Student: Which surface of the target does this minibinder cover? The target is a bacterial cyclophilin TM1367-like domain-containing protein.

Target sequence: MGAPISVELGIIALSGKLNDTLAAKQLELQLPLDITMTRWGDEYYGTLLPPLGEISGEEREVLEVGEIAYWSPGDALCIFFGPTPASQGDEPRAASPVIPLGKVAGDWDALRSFGAKIGAHFSLRKGPVDLEA

Starting binder: QNNYGEEVVVEVKGRKLVFPRVKSDNENKKETRKTLEKYLKEGKLEPEDFFSVFDEAIEKLSQ

In silico complex, binder last:
Amino acid sequence: MGAPISVELGIIALSGKLNDTLAAKQLELQLPLDITMTRWGDEYYGTLLPPLGEISGEEREVLEVGEIAYWSPGDALCIFFGPTPASQGDEPRAASPVIPLGKVAGDWDALRSFGAKIGAHFSLRKGPVDLEA
Amino acid sequence: QNNYGEEVVVEVKGRKLVFPRVKSDNENKKETRKTLEKYLKEGKLEPEDFFSVFDEAIEKLSQ
């Protein structure tokens, strides 16, 4: 349905898909991108430059492990992988409502061992045929 | 629920931000979010400071 993507966080490789929202399509147009991300509980976030364009859409406060989202007040790209300081229990919870962009999967325990800052590379995932063409 | 006398203060980049104390830890998180969103709109808080100020406010409100 949405575009398949890869996200490299340090040495950790994640893969998944963007959703079909207008915001996710705007992010897709910026790939590939490199972004420095900051840790906040089990969330990494980083300012997207340039920000996504004109965005409206459903916002959520509670996310699933592996969800990518956009926090429009700070033009931030976010990845959730467990509880944050805003959580009321063990759920991933944004500090303020965010627009979900998609979901990725990978070794979350390995990611949780990384520290305050991490380099991230977001890219469209292409098959081997595309790479050989 | 009483904003007078129970407030906490977080200082960031030379500015004092005030956060009301309410009934419970989860309600404090909710009210802190609303207060930070207000400060963002007023230009009194930079987006890059939102998360660290959230943490400090909640830490102080839990005391």
């Amino acid at each position: 349905m949405g575009a398949p993507i890869s996200v490299e966080l340090g040495i950790i490789a994640l893969s998944g898909k963007l959703n079909d929202t207008l915001a996710a399509k705007q992010l897709e147009l910026q790939l590939p991108l490199d972004i420095t991300m900051t840790r906040w509980g089990d969330e990494y976030y980083g300012t997207l430059l340039p920000p996504l364009g004109e965005i409206s859409g459903e916002e959520r406060e509670v996310l699933e492990v592996g969800e990518i989202a956009y926090w429009s007040p700070g033009d931030a790209l976010c990845i959730f992988f467990g509880p944050t300081p805003a959580s009321q229990g063990d759920e991933p919870r944004a500090a303020s409502p965010v627009i979900p962009l998609g979901k990725v999967a990978g070794d979350w325990d390995a990611l949780r061992s990384f520290g305050a800052k991490i380099g991230a590379h977001f890219s469209l995932r292409k098959g081997p045929v595309d790479l050989e063409a | 629920q009483n904003n007078y006398g129970e407030e906490v203060v977080v200082e960031v980049k030379g500015r004092k931000l005030v956060f009301p104390r309410v009934k419970s830890d989860n309600e404090n998180k909710k009210e802190t979010r609303k207060t930070l969103e207000k400060y963002l709109k007023e230009g009194k808080l930079e987006p890059e400071d939102f998360f660290s100020v959230f943490d400090e406010a909640i830490e102080k409100l839990s005391q």

Tutor: It covers a patch where the target's strands present Trp40, Tyr45 and Trp71, bordered by loops carrying Pro73, Pro85 to Gln88, and Ala95 to Pro97. The binder's first helix mostly meets the loops, while its second lies against the aromatic rings. All structures and outcomes here are computed predictions, not measurements.

Student: Would p.Phe50Asn with p.Phe54Leu in the binder count as affinity maturation?

Tutor: No, predicted affinity erodes sharply. Phe50 rests against target Trp71 and Ala95, and Phe54 against target Trp40, Pro85 and Ala86. The variant has no reliable placement, plausibly because two broad rings give way to smaller side chains, one of them polar.

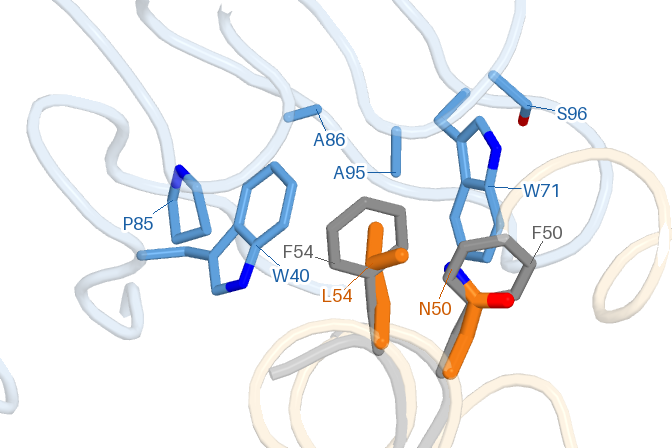
Mutations p.Phe50Asn and p.Phe54Leu near target Trp40 and Trp71, with old side chains gray, new ones orange and target residues blue. Only one of the repeated predictions is pictured each time, with dashes for its possible hydrogen bonds; the description keeps to bonds found in a majority of the models.

Student: Is p.Leu40Ile with p.Phe50Leu enhancing, neutral or detrimental?

Tutor: Strongly detrimental, as modelled. Binder Leu40 and Phe50 both touch target Trp71, and after the swap no clear binding arrangement emerges. Both replacements are hydrophobic, so shape probably matters too.

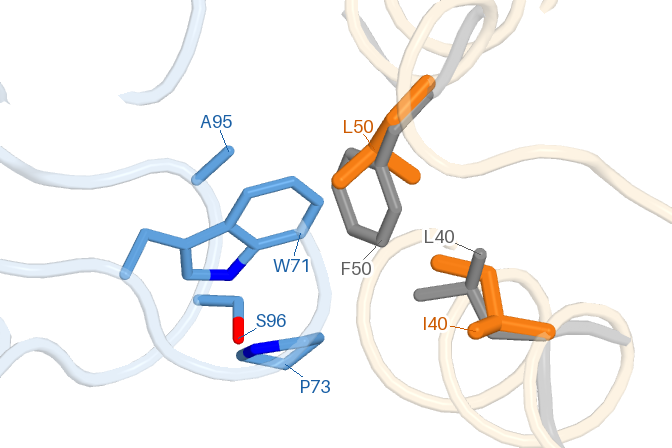
Mutations p.Leu40Ile and p.Phe50Leu, overlaid on the earlier pose near target Trp71.

Student: Does p.Val22Gln with p.Leu40Met weaken or strengthen the association?

Tutor: It strengthens the predicted association, and this becomes the running best. Met40 keeps leucine's contact with target Trp71 and adds Pro73, perhaps because its unbranched, flexible chain reaches farther. Binder loop position 22 has no lasting target contact either way, though its contribution isn't separated.

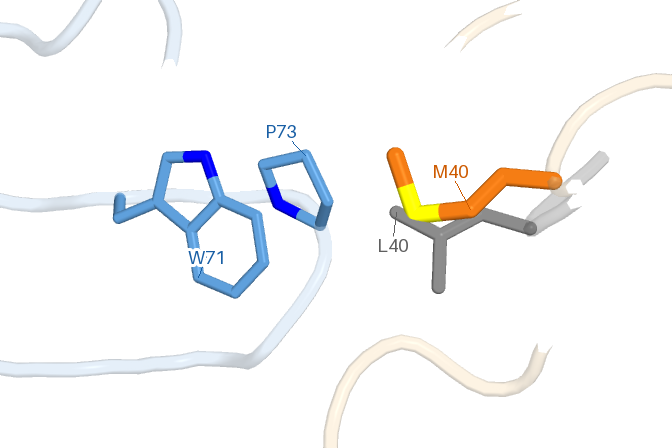
Mutation p.Leu40Met beside target Trp71 and Pro73.

Student: True or false: the p.Phe51Met, p.Phe54Asn variant binds about as well as the running best?

Tutor: False; it is predicted to bind far worse. Phe51 nestles among target Trp40, Tyr45, Trp71 and Ala95, and Phe54 also covers Trp40. Removing both rings probably leaves that tryptophan poorly covered, and the binder's position becomes uncertain.

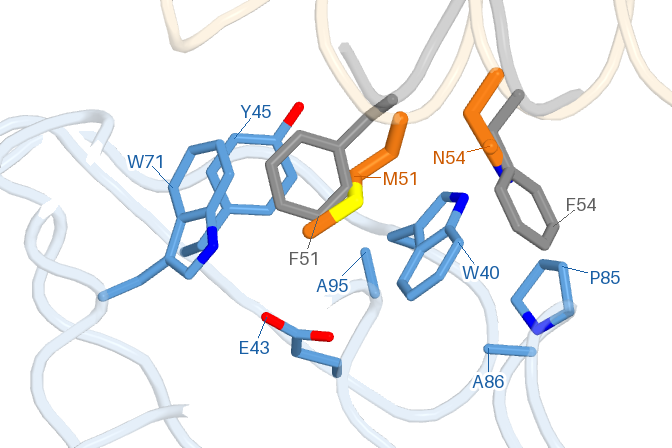
Mutations p.Phe51Met and p.Phe54Asn near target Trp40 and Tyr45.

Student: Will p.Asn26Met, p.Phe50Leu and p.Phe51Trp let the binder engage more strongly?

Tutor: No, much less strongly, by prediction, and without a dependable pose. Asn26 hydrogen-bonds to the backbone of target Gln88, which methionine's side chain can hardly imitate. Shrinking Phe50 while enlarging Phe51 may also spoil the fit around target Trp71.

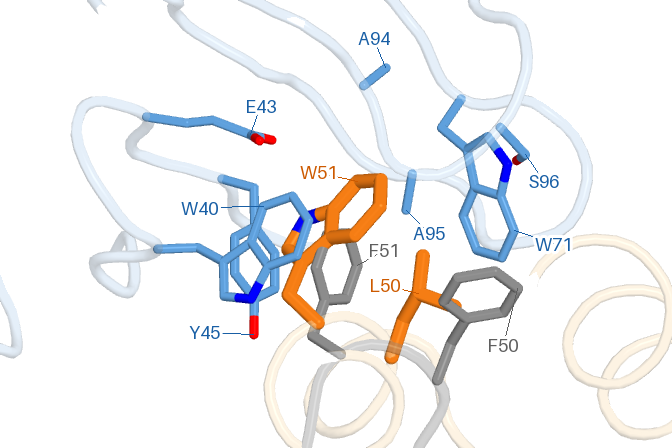
Mutations p.Phe50Leu and p.Phe51Trp near target Tyr45 and Trp71.

Student: And p.Asn26Thr, p.Arg33Trp and p.Phe50Val: good idea or bad for binding?

Tutor: Predicted binding drops steeply, with no settled placement. Tryptophan cannot form Arg33's salt bridge to target Glu61, threonine is shorter than the asparagine reaching target Gln88, and valine offers target Trp71 little surface. Any of these could contribute.

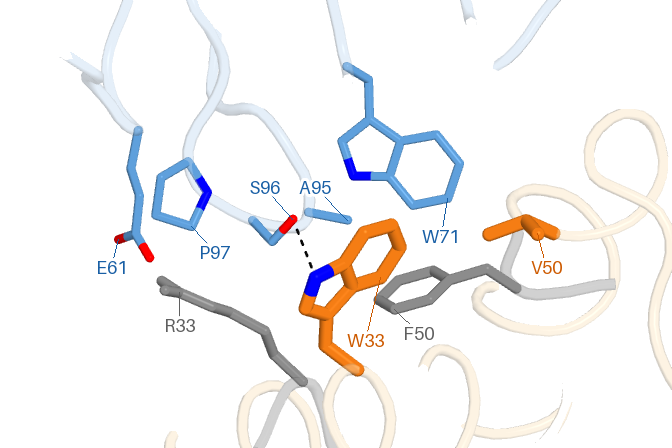
Mutations p.Arg33Trp and p.Phe50Val near target Glu61 and Trp71.

Student: Would p.Arg33Leu with p.Phe54Tyr mature affinity?

Tutor: Yes, predicted affinity improves, and both mutations join the running best. Tyr54 keeps the packing on target Trp40, Pro85 and Ala86 and adds a hydrogen bond to Pro85's backbone, presumably through its hydroxyl. Binder Lys29 loses its own bond there and its Ala86 contact. Leu33 gives up target Glu61 and Ser96 but still touches Ala95, so the salt bridge appears dispensable.

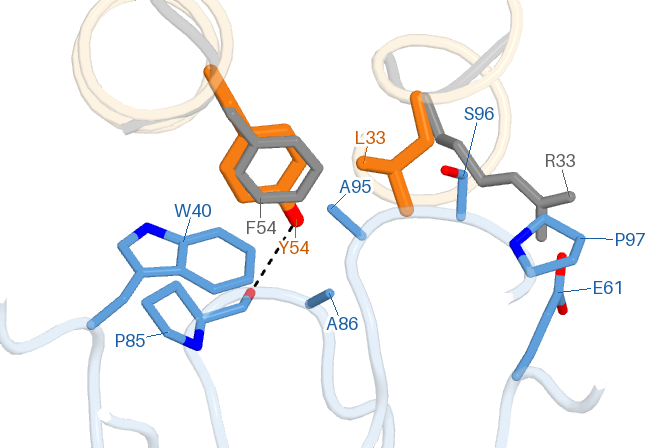
Mutations p.Arg33Leu and p.Phe54Tyr near target Ala95 and Pro85.

Student: How would you classify p.Glu7Ser, p.Ser24Thr and p.Phe51Arg together?

Tutor: Enhancing, in the predictions, so all three carry forward. Arg51 loses phenylalanine's contact with target Trp71, keeps Trp40, Tyr45 and Ala95, and gains a salt bridge to Glu43. Arginine can lie along aromatic rings while offering a charge, which likely suits this spot. Binder positions 7 and 24 make no steady target contact before or after, but could still contribute.

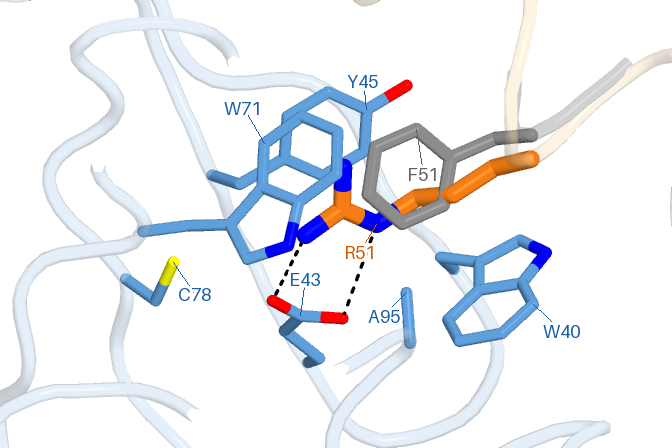
Mutation p.Phe51Arg among target Trp40, Glu43 and Tyr45.

Student: Does p.Lys30Asn with p.Glu37Tyr tighten or loosen the association?

Tutor: It greatly loosens the modelled association, and the binder sits differently. Lys30 and Glu37 lie against target Gln88 and Ser96, respectively. In the new pose, Asn30 only grazes target Thr47, while Tyr37 meets Trp40, Tyr45 and Ala95, with a backbone hydrogen bond to Trp40. New contacts need not mean a better interface.

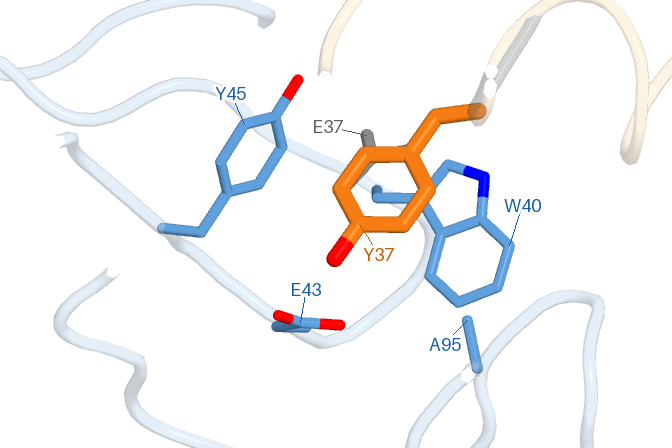
Mutation p.Glu37Tyr near target Trp40 and Tyr45, with the old binder overlaid on the new pose.

Student: Claim: the p.Lys29Met, p.Glu37Ala variant and the running best bind about equally. True?

Tutor: False; predicted binding is much poorer, and the pose is unresolved. Methionine lacks the amino group that lets Lys29 hydrogen-bond to target Ser87's backbone, and alanine may be too short to replace Glu37 against target Ser96.

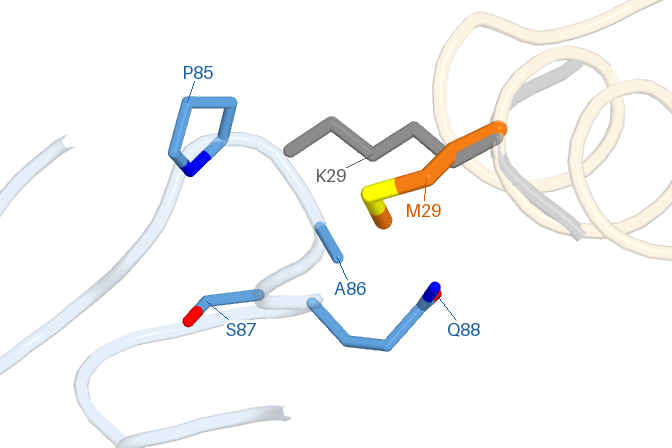
Mutation p.Lys29Met, overlaid on the earlier pose near target Ser87.

Student: Will p.Leu33Met with p.Glu37Asp give stronger engagement?

Tutor: No, far weaker engagement is expected. Position 33 moves from target Ala95 to Ala86 and Arg93, while Asp37 loses Ser96 and finds no steady partner. Aspartate keeps the charge, so reach may matter there.

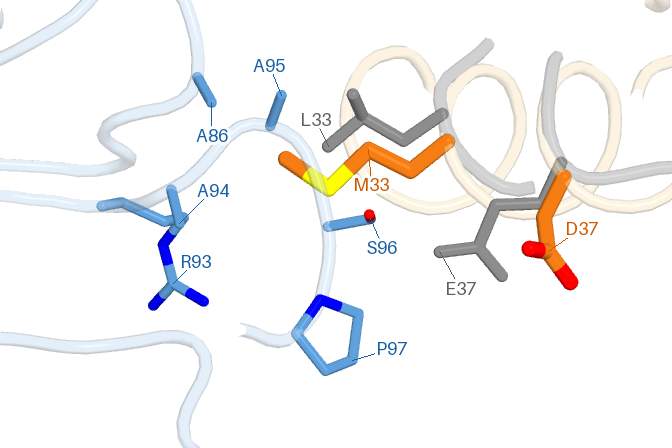
Mutations p.Leu33Met and p.Glu37Asp near target Ala86, Arg93 and Ser96.

Student: Is p.Phe50Leu with p.Arg51Lys a good idea for binding?

Tutor: Computed binding falls a long way, leaving no trustworthy pose. Lysine could still pair with target Glu43, but lacks arginine's flat end for lying against Trp40 and Tyr45. Losing Phe50's ring beside target Trp71 could also explain it.

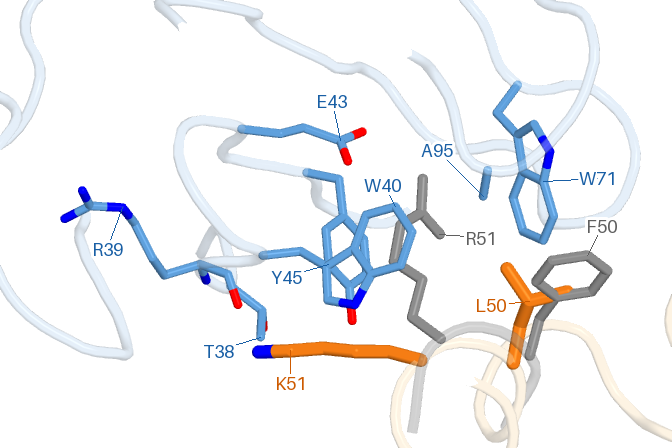
Mutations p.Phe50Leu and p.Arg51Lys, overlaid on the earlier pose near target Glu43 and Trp71.

Student: Is p.Glu37Lys with p.Phe50Leu affinity-maturing?

Tutor: No, it erodes predicted affinity severely. Lys37 lets go of target Ser96, and Leu50 keeps Trp71 but loses Ala95. Binder Met40 also leaves target Pro73, and Arg51 leaves Ala95, suggesting that the loosening spreads beyond the mutated positions.

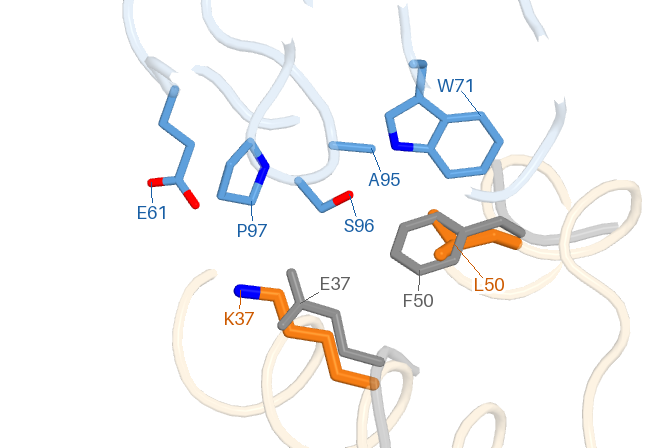
Mutations p.Glu37Lys and p.Phe50Leu near target Trp71, Ala95 and Ser96.

Student: Enhancing, neutral or detrimental: p.Ser7Glu with p.Tyr54Phe?

Tutor: Detrimental in the model, though not drastically. Phe54 retains the packing on target Trp40, Pro85 and Ala86 but loses the hydrogen bond to Pro85's backbone, which binder Lys29 takes back. That suggests the hydroxyl helps, although position 7, still without steady target contact, changes too.

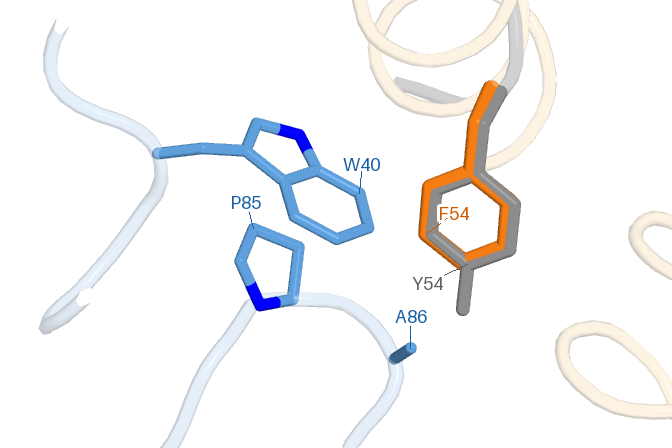
Mutation p.Tyr54Phe beside target Trp40, Pro85 and Ala86.

Student: Does p.Lys29Glu with p.Lys30Gln weaken or strengthen binding?

Tutor: It weakens predicted binding greatly, and no convincing placement remains. The two lysines meet target Ser87 and Gln88. Glutamate cannot donate Lys29's hydrogen bond to the backbone, and glutamine shortens position 30, so the hold on this loop probably slips.

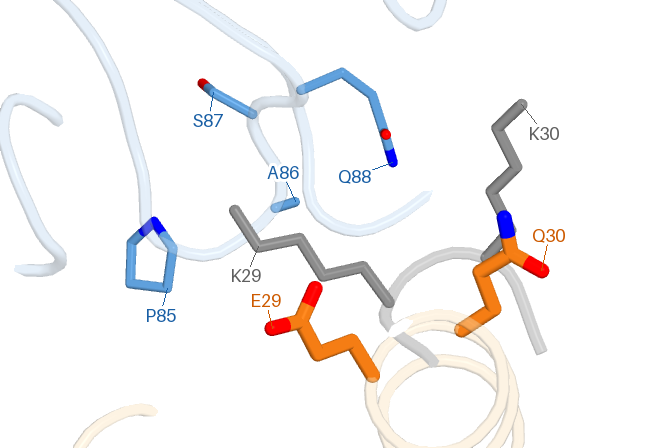
Mutations p.Lys29Glu and p.Lys30Gln beside target Ser87 and Gln88.

Student: True or false: p.Lys30Arg, p.Phe50Met and p.Asp55Glu leave binding about equal?

Tutor: False; the variant is modelled to bind far worse, with its position in doubt. Lys30 touches target Gln88, and Asp55 hydrogen-bonds to target Trp40. Their replacements keep the charges but may be too long, while methionine removes the ring facing target Trp71 and Ala95.

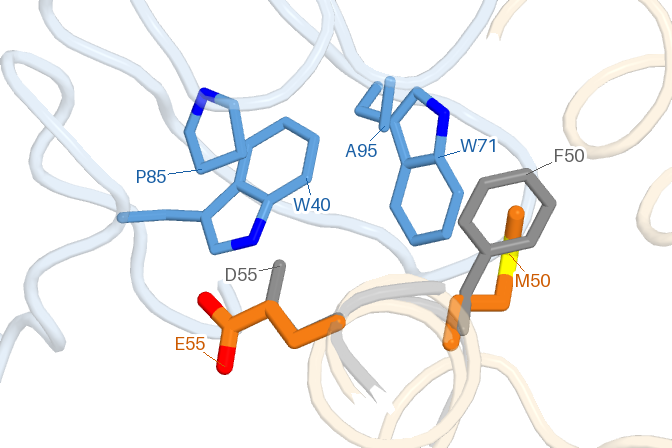
Mutations p.Phe50Met and p.Asp55Glu, overlaid on the earlier pose near target Trp71 and Trp40.

Student: Will p.Lys29Tyr, p.Leu33Met and p.Met40Phe make the binder engage more strongly?

Tutor: No, the prediction is much weaker, without a reliable pose. These first-helix positions meet target Ser87, Ala95 and Pro73, respectively. Rigid rings may fit poorly where flexible chains sit, but no single mutation can be blamed.

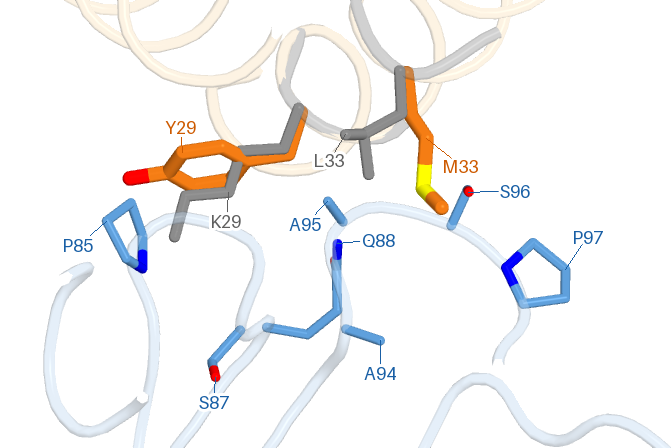
Mutations p.Lys29Tyr and p.Leu33Met, overlaid on the earlier pose near target Ser87 and Ala95.

Student: Which design comes out best overall?

Tutor: The one carrying p.Glu7Ser, p.Val22Gln, p.Ser24Thr, p.Arg33Leu, p.Leu40Met, p.Phe51Arg and p.Phe54Tyr. It is predicted to bind far better than the starting design, with a confidently modelled interface.

Final binder: QNNYGESVVVEVKGRKLVFPRQKTDNENKKETLKTLEKYMKEGKLEPEDFRSVYDEAIEKLSQ

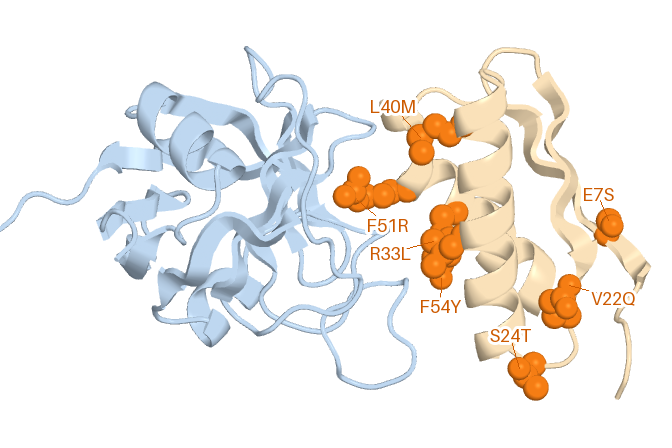
The final complex, with the target pale blue, the binder pale orange and side chains that differ from the start as orange spheres.

Student: So what does this target want from a binder?

Tutor: The predictions favor a second helix that covers the target's aromatic patch and satisfies its polar edges. That means Pro47 and Phe50 against target Trp71, Arg51 lying along Trp40 and Tyr45 while pairing with Glu43, Tyr54 covering Trp40 while bonding to Pro85's backbone, and Asp55 bonding to Trp40.

On the first helix, they favor polar Asn26, Lys29 and Lys30 along the target's Ser87 and Gln88, nonpolar Leu33 on Ala95, Glu37 reaching Ser96, and flexible Met40 on Pro73.

They argue against smaller, nonaromatic residues at binder position 50 and against replacing Lys29 or Glu37, since every such variant fares far worse. Those mutations always come with others, so each warning is an inference. The favored interface changes keep much of the existing packing, and most add a contact with a neighboring target residue.